The target is acyl carrier protein from Anaplasmataceae.

Target sequence: MESNDEKLESVKDTVTKIVIDCLKLKDEQKATLSGSTNLAKDLNLDSLDFVDLVMCLEDHFSIEISDEEAQELETIDKIEEYIRNKLSSKN

Starting minibinder sequence: SRRELLQSLQHIYSPFQLLERIMRDYEREYGTIPKDRQAKLRDLFDRLERWAERAKAEIPRYPDRRALIEAYEAAMALLAKLRETLRRNQ

In silico complex, binder last:
């Protein structure tokens, strides 16, 4: 419970770090980043940047994210929810 | 399992299809693919190719491998097409 809960409880921090590192966000972007930040609109990401982010998430969590599922990953909060659900279904 | 490997090989194909559409959108809008976007596309192609190669390495574990090989070959054929499109934009 302790180590597994630590990983699940830190999923938001991990996702946030992936977003920052994968997209190479600048300091001003990091300062305004929150769970509700709209990744495409607020960070000016194009479709190619979003594909890159999805691949970073897949690599880190060792999961496969379908194109349909990826369409719902608009914010860090939505990504966190998706990852938590995906990891809990793996047991 | 063999089913999971087949699903993974088929999963690699979807990002290539999406990248193909994105590349066409760049060509339509700008007449070419911008150079910074070309660099990112090359990186993504390399990463997806490495994923495909990791999945391919597991194919010999299964005696009934025809569908696995066909899925891998379909992905790599599409990748080859996308790399040629990118080359023509240089």

Every structure and binding outcome described here was computed, and none was measured.

The first design made the substitution S14N in helix 1 of the binder, where the serine only grazed target D67. With the starting sequence as the parent, predicted affinity was maintained. The asparagine also just brushed D67, so the exchange probably left a marginal contact marginal. The parent was kept.

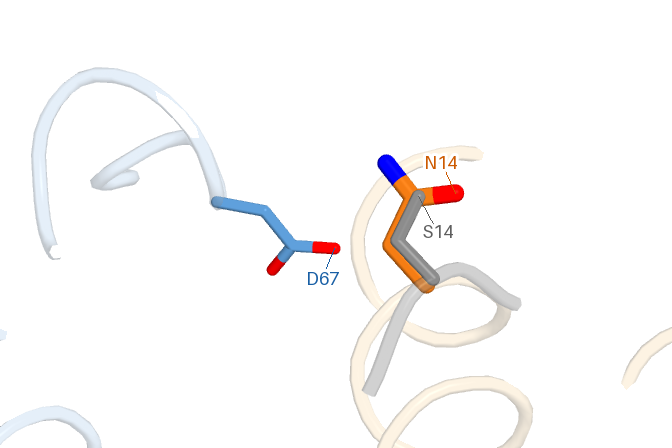
S14N beside target D67, with the old side chain in gray, the new one in orange and the target in blue. Each close-up shows one of several predicted models, with close polar atoms joined by dashes; the description keeps to bonds found in a majority of the models.

I22M changed a helix 1 isoleucine that packed against target S47 and L48. Put simply, the binder was predicted to stick less tightly, and I22 stayed. Methionine kept both contacts and reached target V51, while binder D43 now lay close to the like-charged target D52. That repulsion may have contributed, as may the cost of ordering a flexible side chain in place of a compact, branched one.

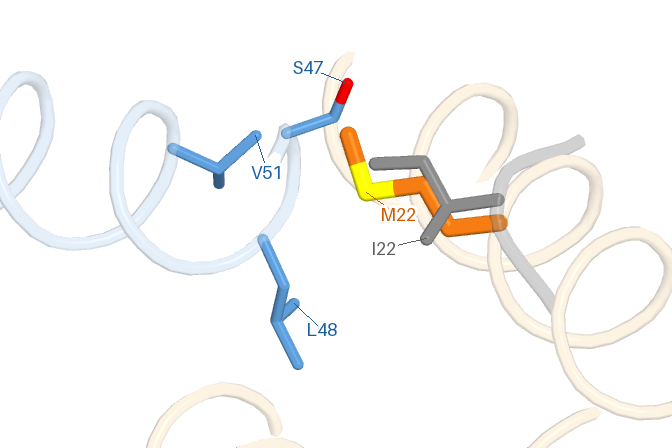
I22M with target S47, L48 and V51.

W51R replaced a helix 2 tryptophan that rested against target E58. Predicted recognition of the target improved over the parent, and this design became the new parent. The arginine formed salt bridges with target E58 and D59, packed against M55 and E58, and hydrogen-bonded to the M55 backbone. Elsewhere, binder H11 gained packing on target E58, and binder L44 lost its contact with target M55. A flexible, positive side chain plausibly suited this acidic patch better than a bulky indole, although the benefit could have come from removing tryptophan as much as from adding arginine.

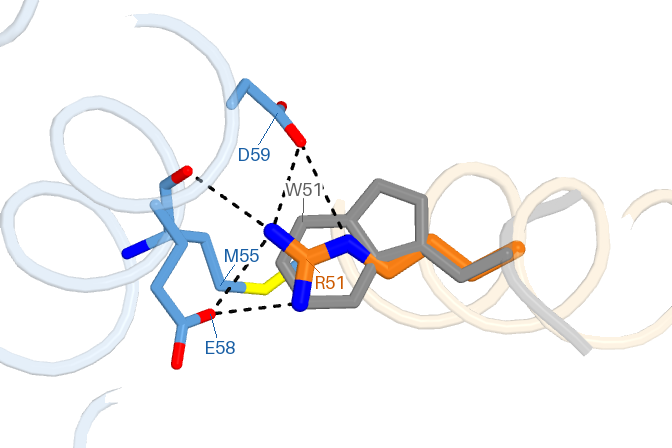
W51R with target M55, E58 and D59.

T85R altered helix 3, where the threonine had no lasting contact with the target. The modelled association seemed to hold, and the parent was retained. The arginine found no steady partner either, though a hydrogen bond appeared between binder S14 and target D67. Positive charge this far from the interface apparently offered little, even against an acidic target.

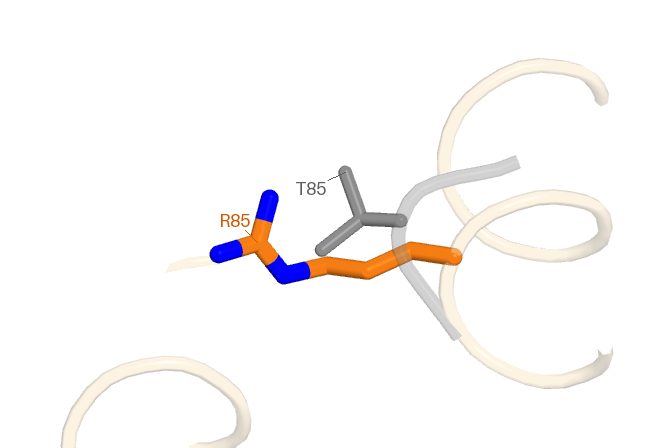
T85R, with no target residue near enough to be drawn.

S14T returned to the binder serine that lightly touched target D67. The predicted hold on the target was unchanged, so serine stayed. Threonine, which keeps the hydroxyl and adds a methyl group, made the same faint contact. Together with the asparagine result, this suggested little preference among small polar residues at this position.

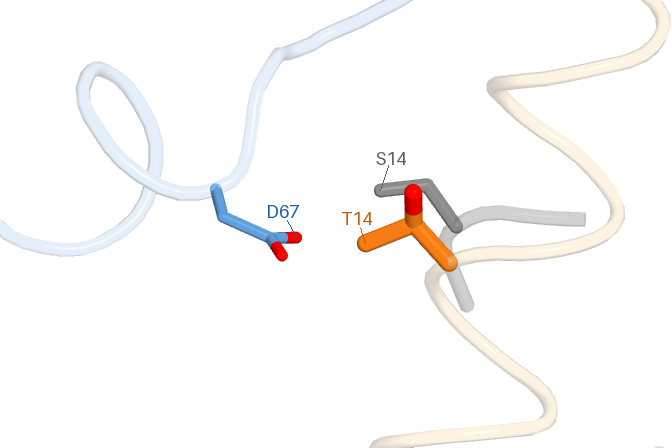
S14T beside target D67.

L19Y exchanged a helix 1 leucine that lay against target V51. Computed affinity came out level with the parent, and the substitution was not carried forward. Tyrosine also packed against V51. Binder L44 regained target M55 and binder R47 formed a salt bridge with target D59, but binder L18 lost target V51. The ring seemed to redistribute contacts without improving the overall fit.

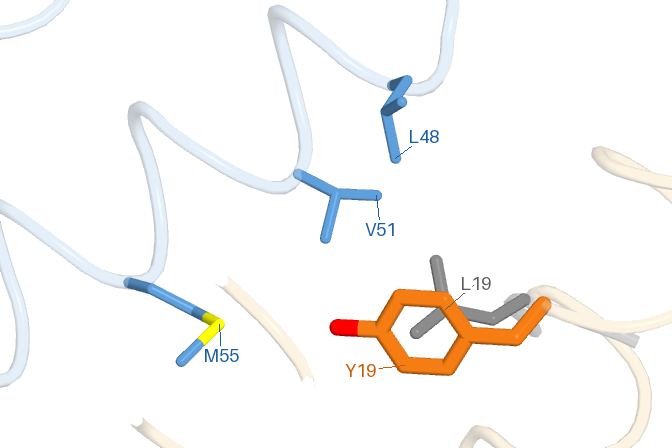
L19Y with target L48, V51 and M55.

L44K changed a helix 2 leucine that packed against target L48 and D52. Predicted affinity decreased sharply relative to the parent, and leucine was kept. The lysine packed against target D52 and M55 and made a salt bridge with D52, but no longer touched target L48. Binder S14 and R47 picked up polar contacts with target D67 and D59, respectively, while binder H11 lost its packing on target E58. The likely problem was a charge placed in a largely nonpolar part of the interface. Stripping water from a lysine can cost more than a salt bridge repays.

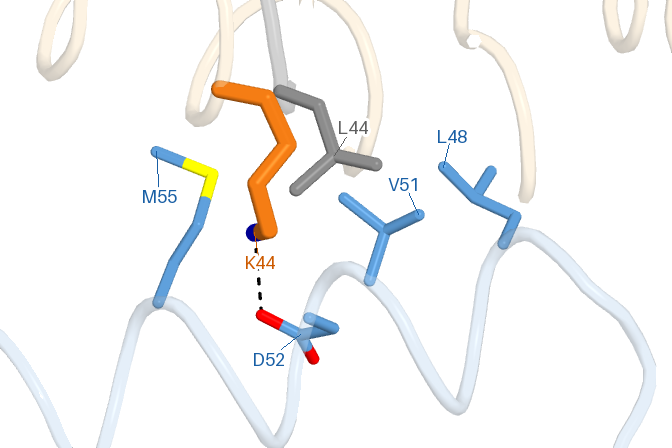
L44K with target L48, V51, D52 and M55.

P15R replaced a helix 1 proline that made no persistent contact with the target. In simple terms, the binder was predicted to stick more tightly, and this design, carrying P15R/W51R, became the parent. The arginine bridged to target E58 and D67, hydrogen-bonded to the backbone of I65 and packed against M55. Binder S14 and L18 also gained contacts with target D67, while binder H11 lost its packing on target E58. Arginine probably suited the site because its aliphatic stem could lie on methionine while its guanidinium group reached several oxygen atoms. Removing proline may also have altered the local backbone.

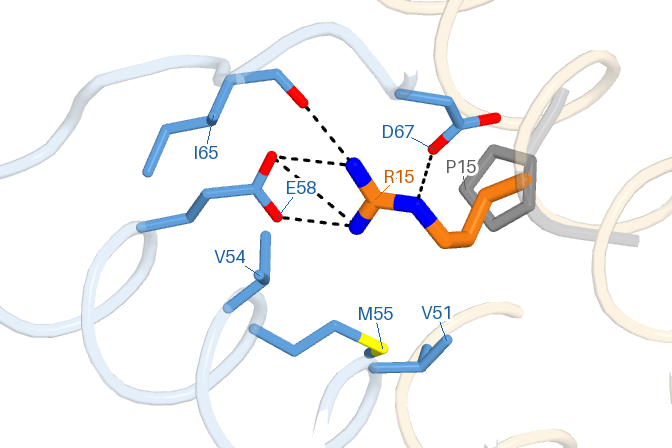
P15R with target V51, V54, M55, E58, I65 and D67.

L18K changed a helix 1 leucine that now packed against target V51 and D67. Predicted recognition equalled that of the parent, which was retained. Lysine preserved both contacts without forming a salt bridge of its own. Binder L19 gained packing on target V51 and binder R21 paired with target D67, while the hydrogen bond from binder S14 to D67 disappeared. The site probably lay near enough to solvent for lysine to pack with its stem and keep its charge hydrated.

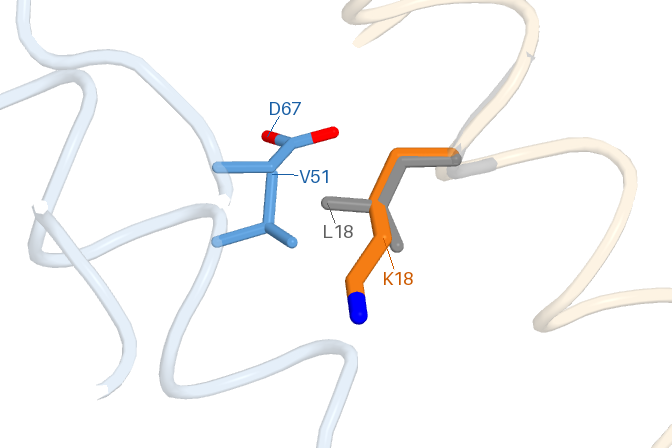
L18K with target V51 and D67.

L18H put histidine in place of the same leucine, between target V51 and D67. The association again seemed to hold in the prediction, and L18 remained. Histidine packed against both residues and hydrogen-bonded to D67, and binder L19, R21 and S14 changed contacts as they had with lysine. Target D67 may simply have traded partners, with no net benefit.

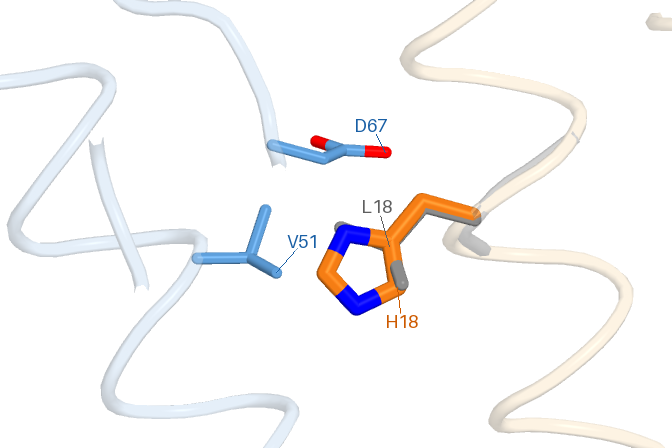
L18H with target V51 and D67.

R51T replaced the binder arginine that bridged to target E58 and D59 and engaged both the side chain and the backbone of M55. The computed hold on the target was unchanged, and the parent kept R51. Threonine made no steady contact, although binder R47 now packed against target M55. The contacts did not explain why so much could be lost at no evident cost. Perhaps the earlier gain came largely from removing tryptophan, or perhaps binder R15, which also engaged E58 and M55, had made R51 dispensable.

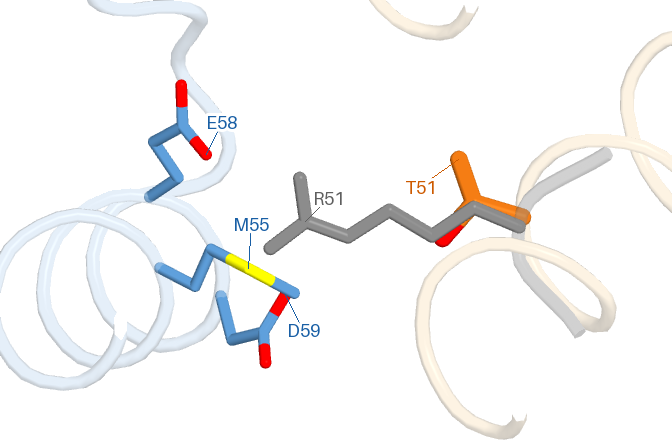
R51T with target M55, E58 and D59.

L48E changed the binder's own L48, in helix 2, which packed against target M55. Predicted affinity stayed flat, and the substitution was not adopted. Glutamate still lay against M55, while binder H11 lost its contact with target I65. The methylene groups of glutamate may have supplied enough packing, with the carboxylate pointing away from the target's acidic residues.

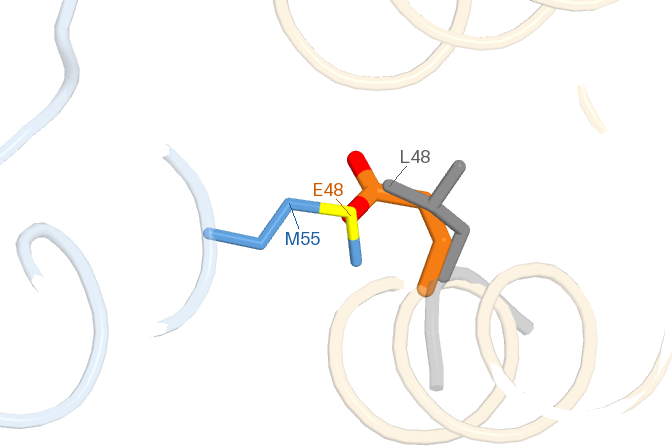
Binder substitution L48E beside target M55.

L44A shortened the binder leucine that, in this parent, packed against target L48, D52 and M55. Predicted affinity was maintained relative to the parent, which stayed in place. Alanine only skimmed M55. Binder K40 and R47 gained packing on target D52 and M55, respectively, while binder S14 lost its hydrogen bond to target D67 and binder R51 its packing on target M55. Neighbours may have compensated for the missing bulk. The result suggested that lysine had been costly here because of what it introduced, since leucine itself could be spared.

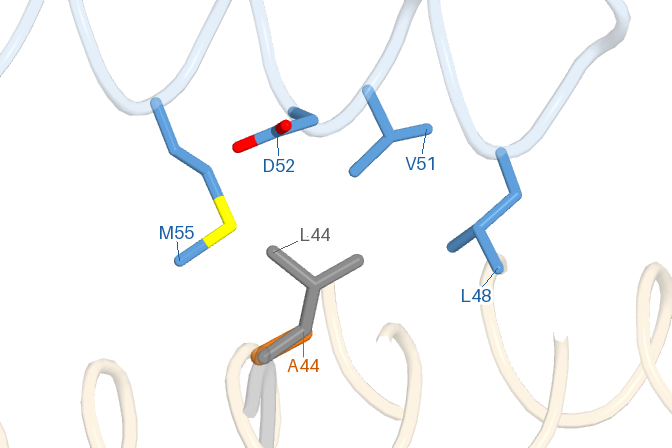
L44A with target L48, V51, D52 and M55.

L19F enlarged a binder leucine that, in this parent, made only glancing contact with target L48 and V51. The binder was expected to stick just as before, so L19 was kept. Phenylalanine packed against target L48, V51 and M55, but binder R37 lost target L48 and binder S14 lost its hydrogen bond to target D67. As with tyrosine, an aromatic ring fitted, and its packing may have been offset by losses nearby.

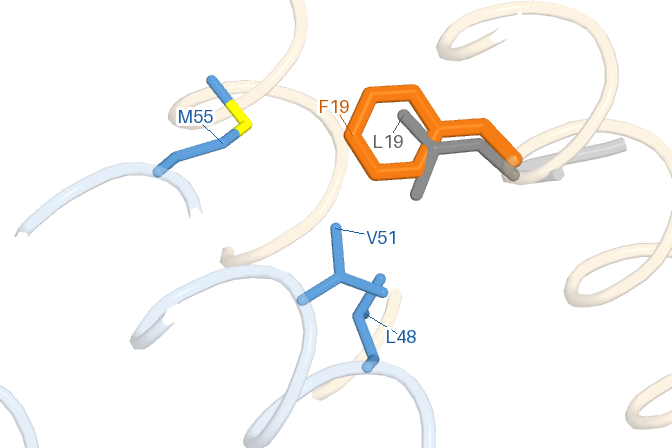
L19F with target L48, V51 and M55.

R21N replaced a helix 1 arginine that had no stable target contact in the parent. Modelled recognition matched that of the parent, and the arginine stayed. Asparagine made no steady contact either, and the other contacts were undisturbed. R21 had reached target D67 in the position 18 variants, but in the parent its charge apparently contributed little.

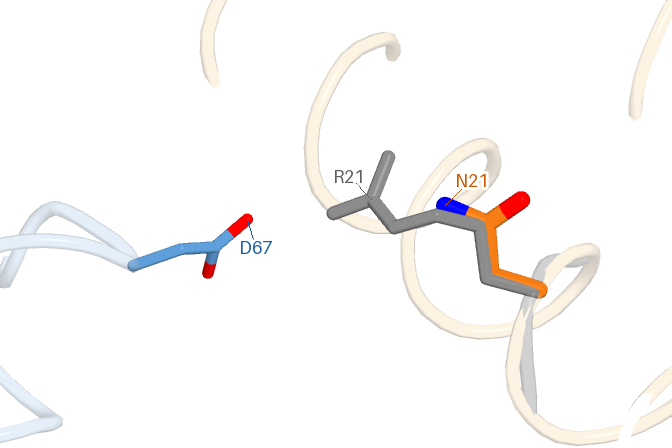
R21N near target D67.

L44I swapped the binder leucine lying against target L48, D52 and M55 for its isomer. The predicted association seemed to hold, and the parent was kept. Isoleucine preserved the same contacts, and binder R47 gained packing on target M55. Taken with the alanine and lysine designs, this suggested that nonpolar character mattered more at this position than exact size or branching.

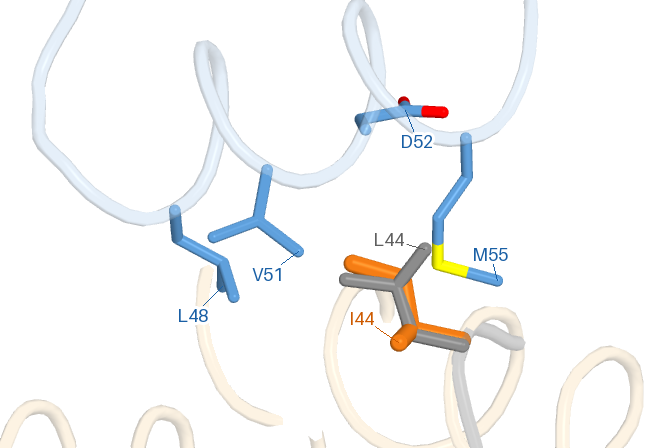
L44I with target L48, V51, D52 and M55.

The best design overall carried P15R/W51R. It had a confidently modelled interface and was predicted to bind far better than the starting minibinder.

Final sequence: SRRELLQSLQHIYSRFQLLERIMRDYEREYGTIPKDRQAKLRDLFDRLERRAERAKAEIPRYPDRRALIEAYEAAMALLAKLRETLRRNQ

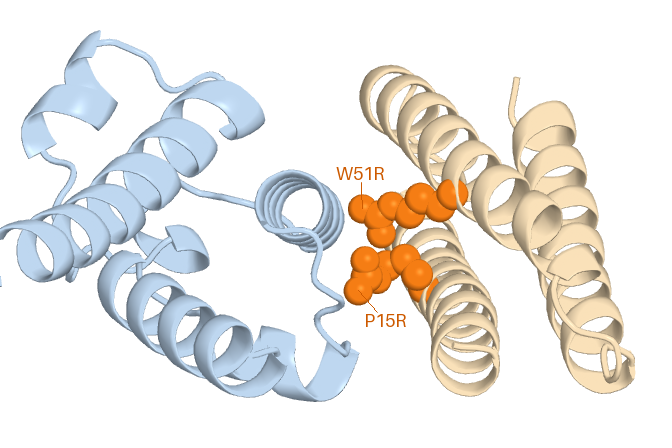
The final complex, with the target in pale blue, the binder in pale orange and the side chains that differ from the start as orange spheres.

The predictions favor a binder that covers the target's nonpolar L48, V51 and M55 and meets the surrounding acidic residues with positive or hydrogen-bonding side chains. Binder helices 1 and 2 carried this interface. Binder L18, I22, L41, L44 and L48 supplied packing, while R37, K40 and R47 paired with the acidic group of target D46, D49 and D52. Binder Y26 hydrogen-bonded to target D46, and S8 and H11 to target E64 and E58, respectively. Several of these residues were never varied, so their importance rests on the modelled contacts alone.

Among the positions tested, the predictions favor arginine at binder position 15, within reach of target E58, D67 and the I65 backbone. At position 51 they favor arginine over tryptophan, though threonine served equally well once R15 was present. They favor isoleucine over methionine at 22, and a nonpolar residue at 44, where leucine, isoleucine and alanine were comparable and lysine was the clearest choice to avoid. Binder positions 14, 18, 19, 21, 48 and 85 tolerated the substitutions tried without predicted gain, so neither extra contacts nor added positive charge should be assumed to strengthen binding.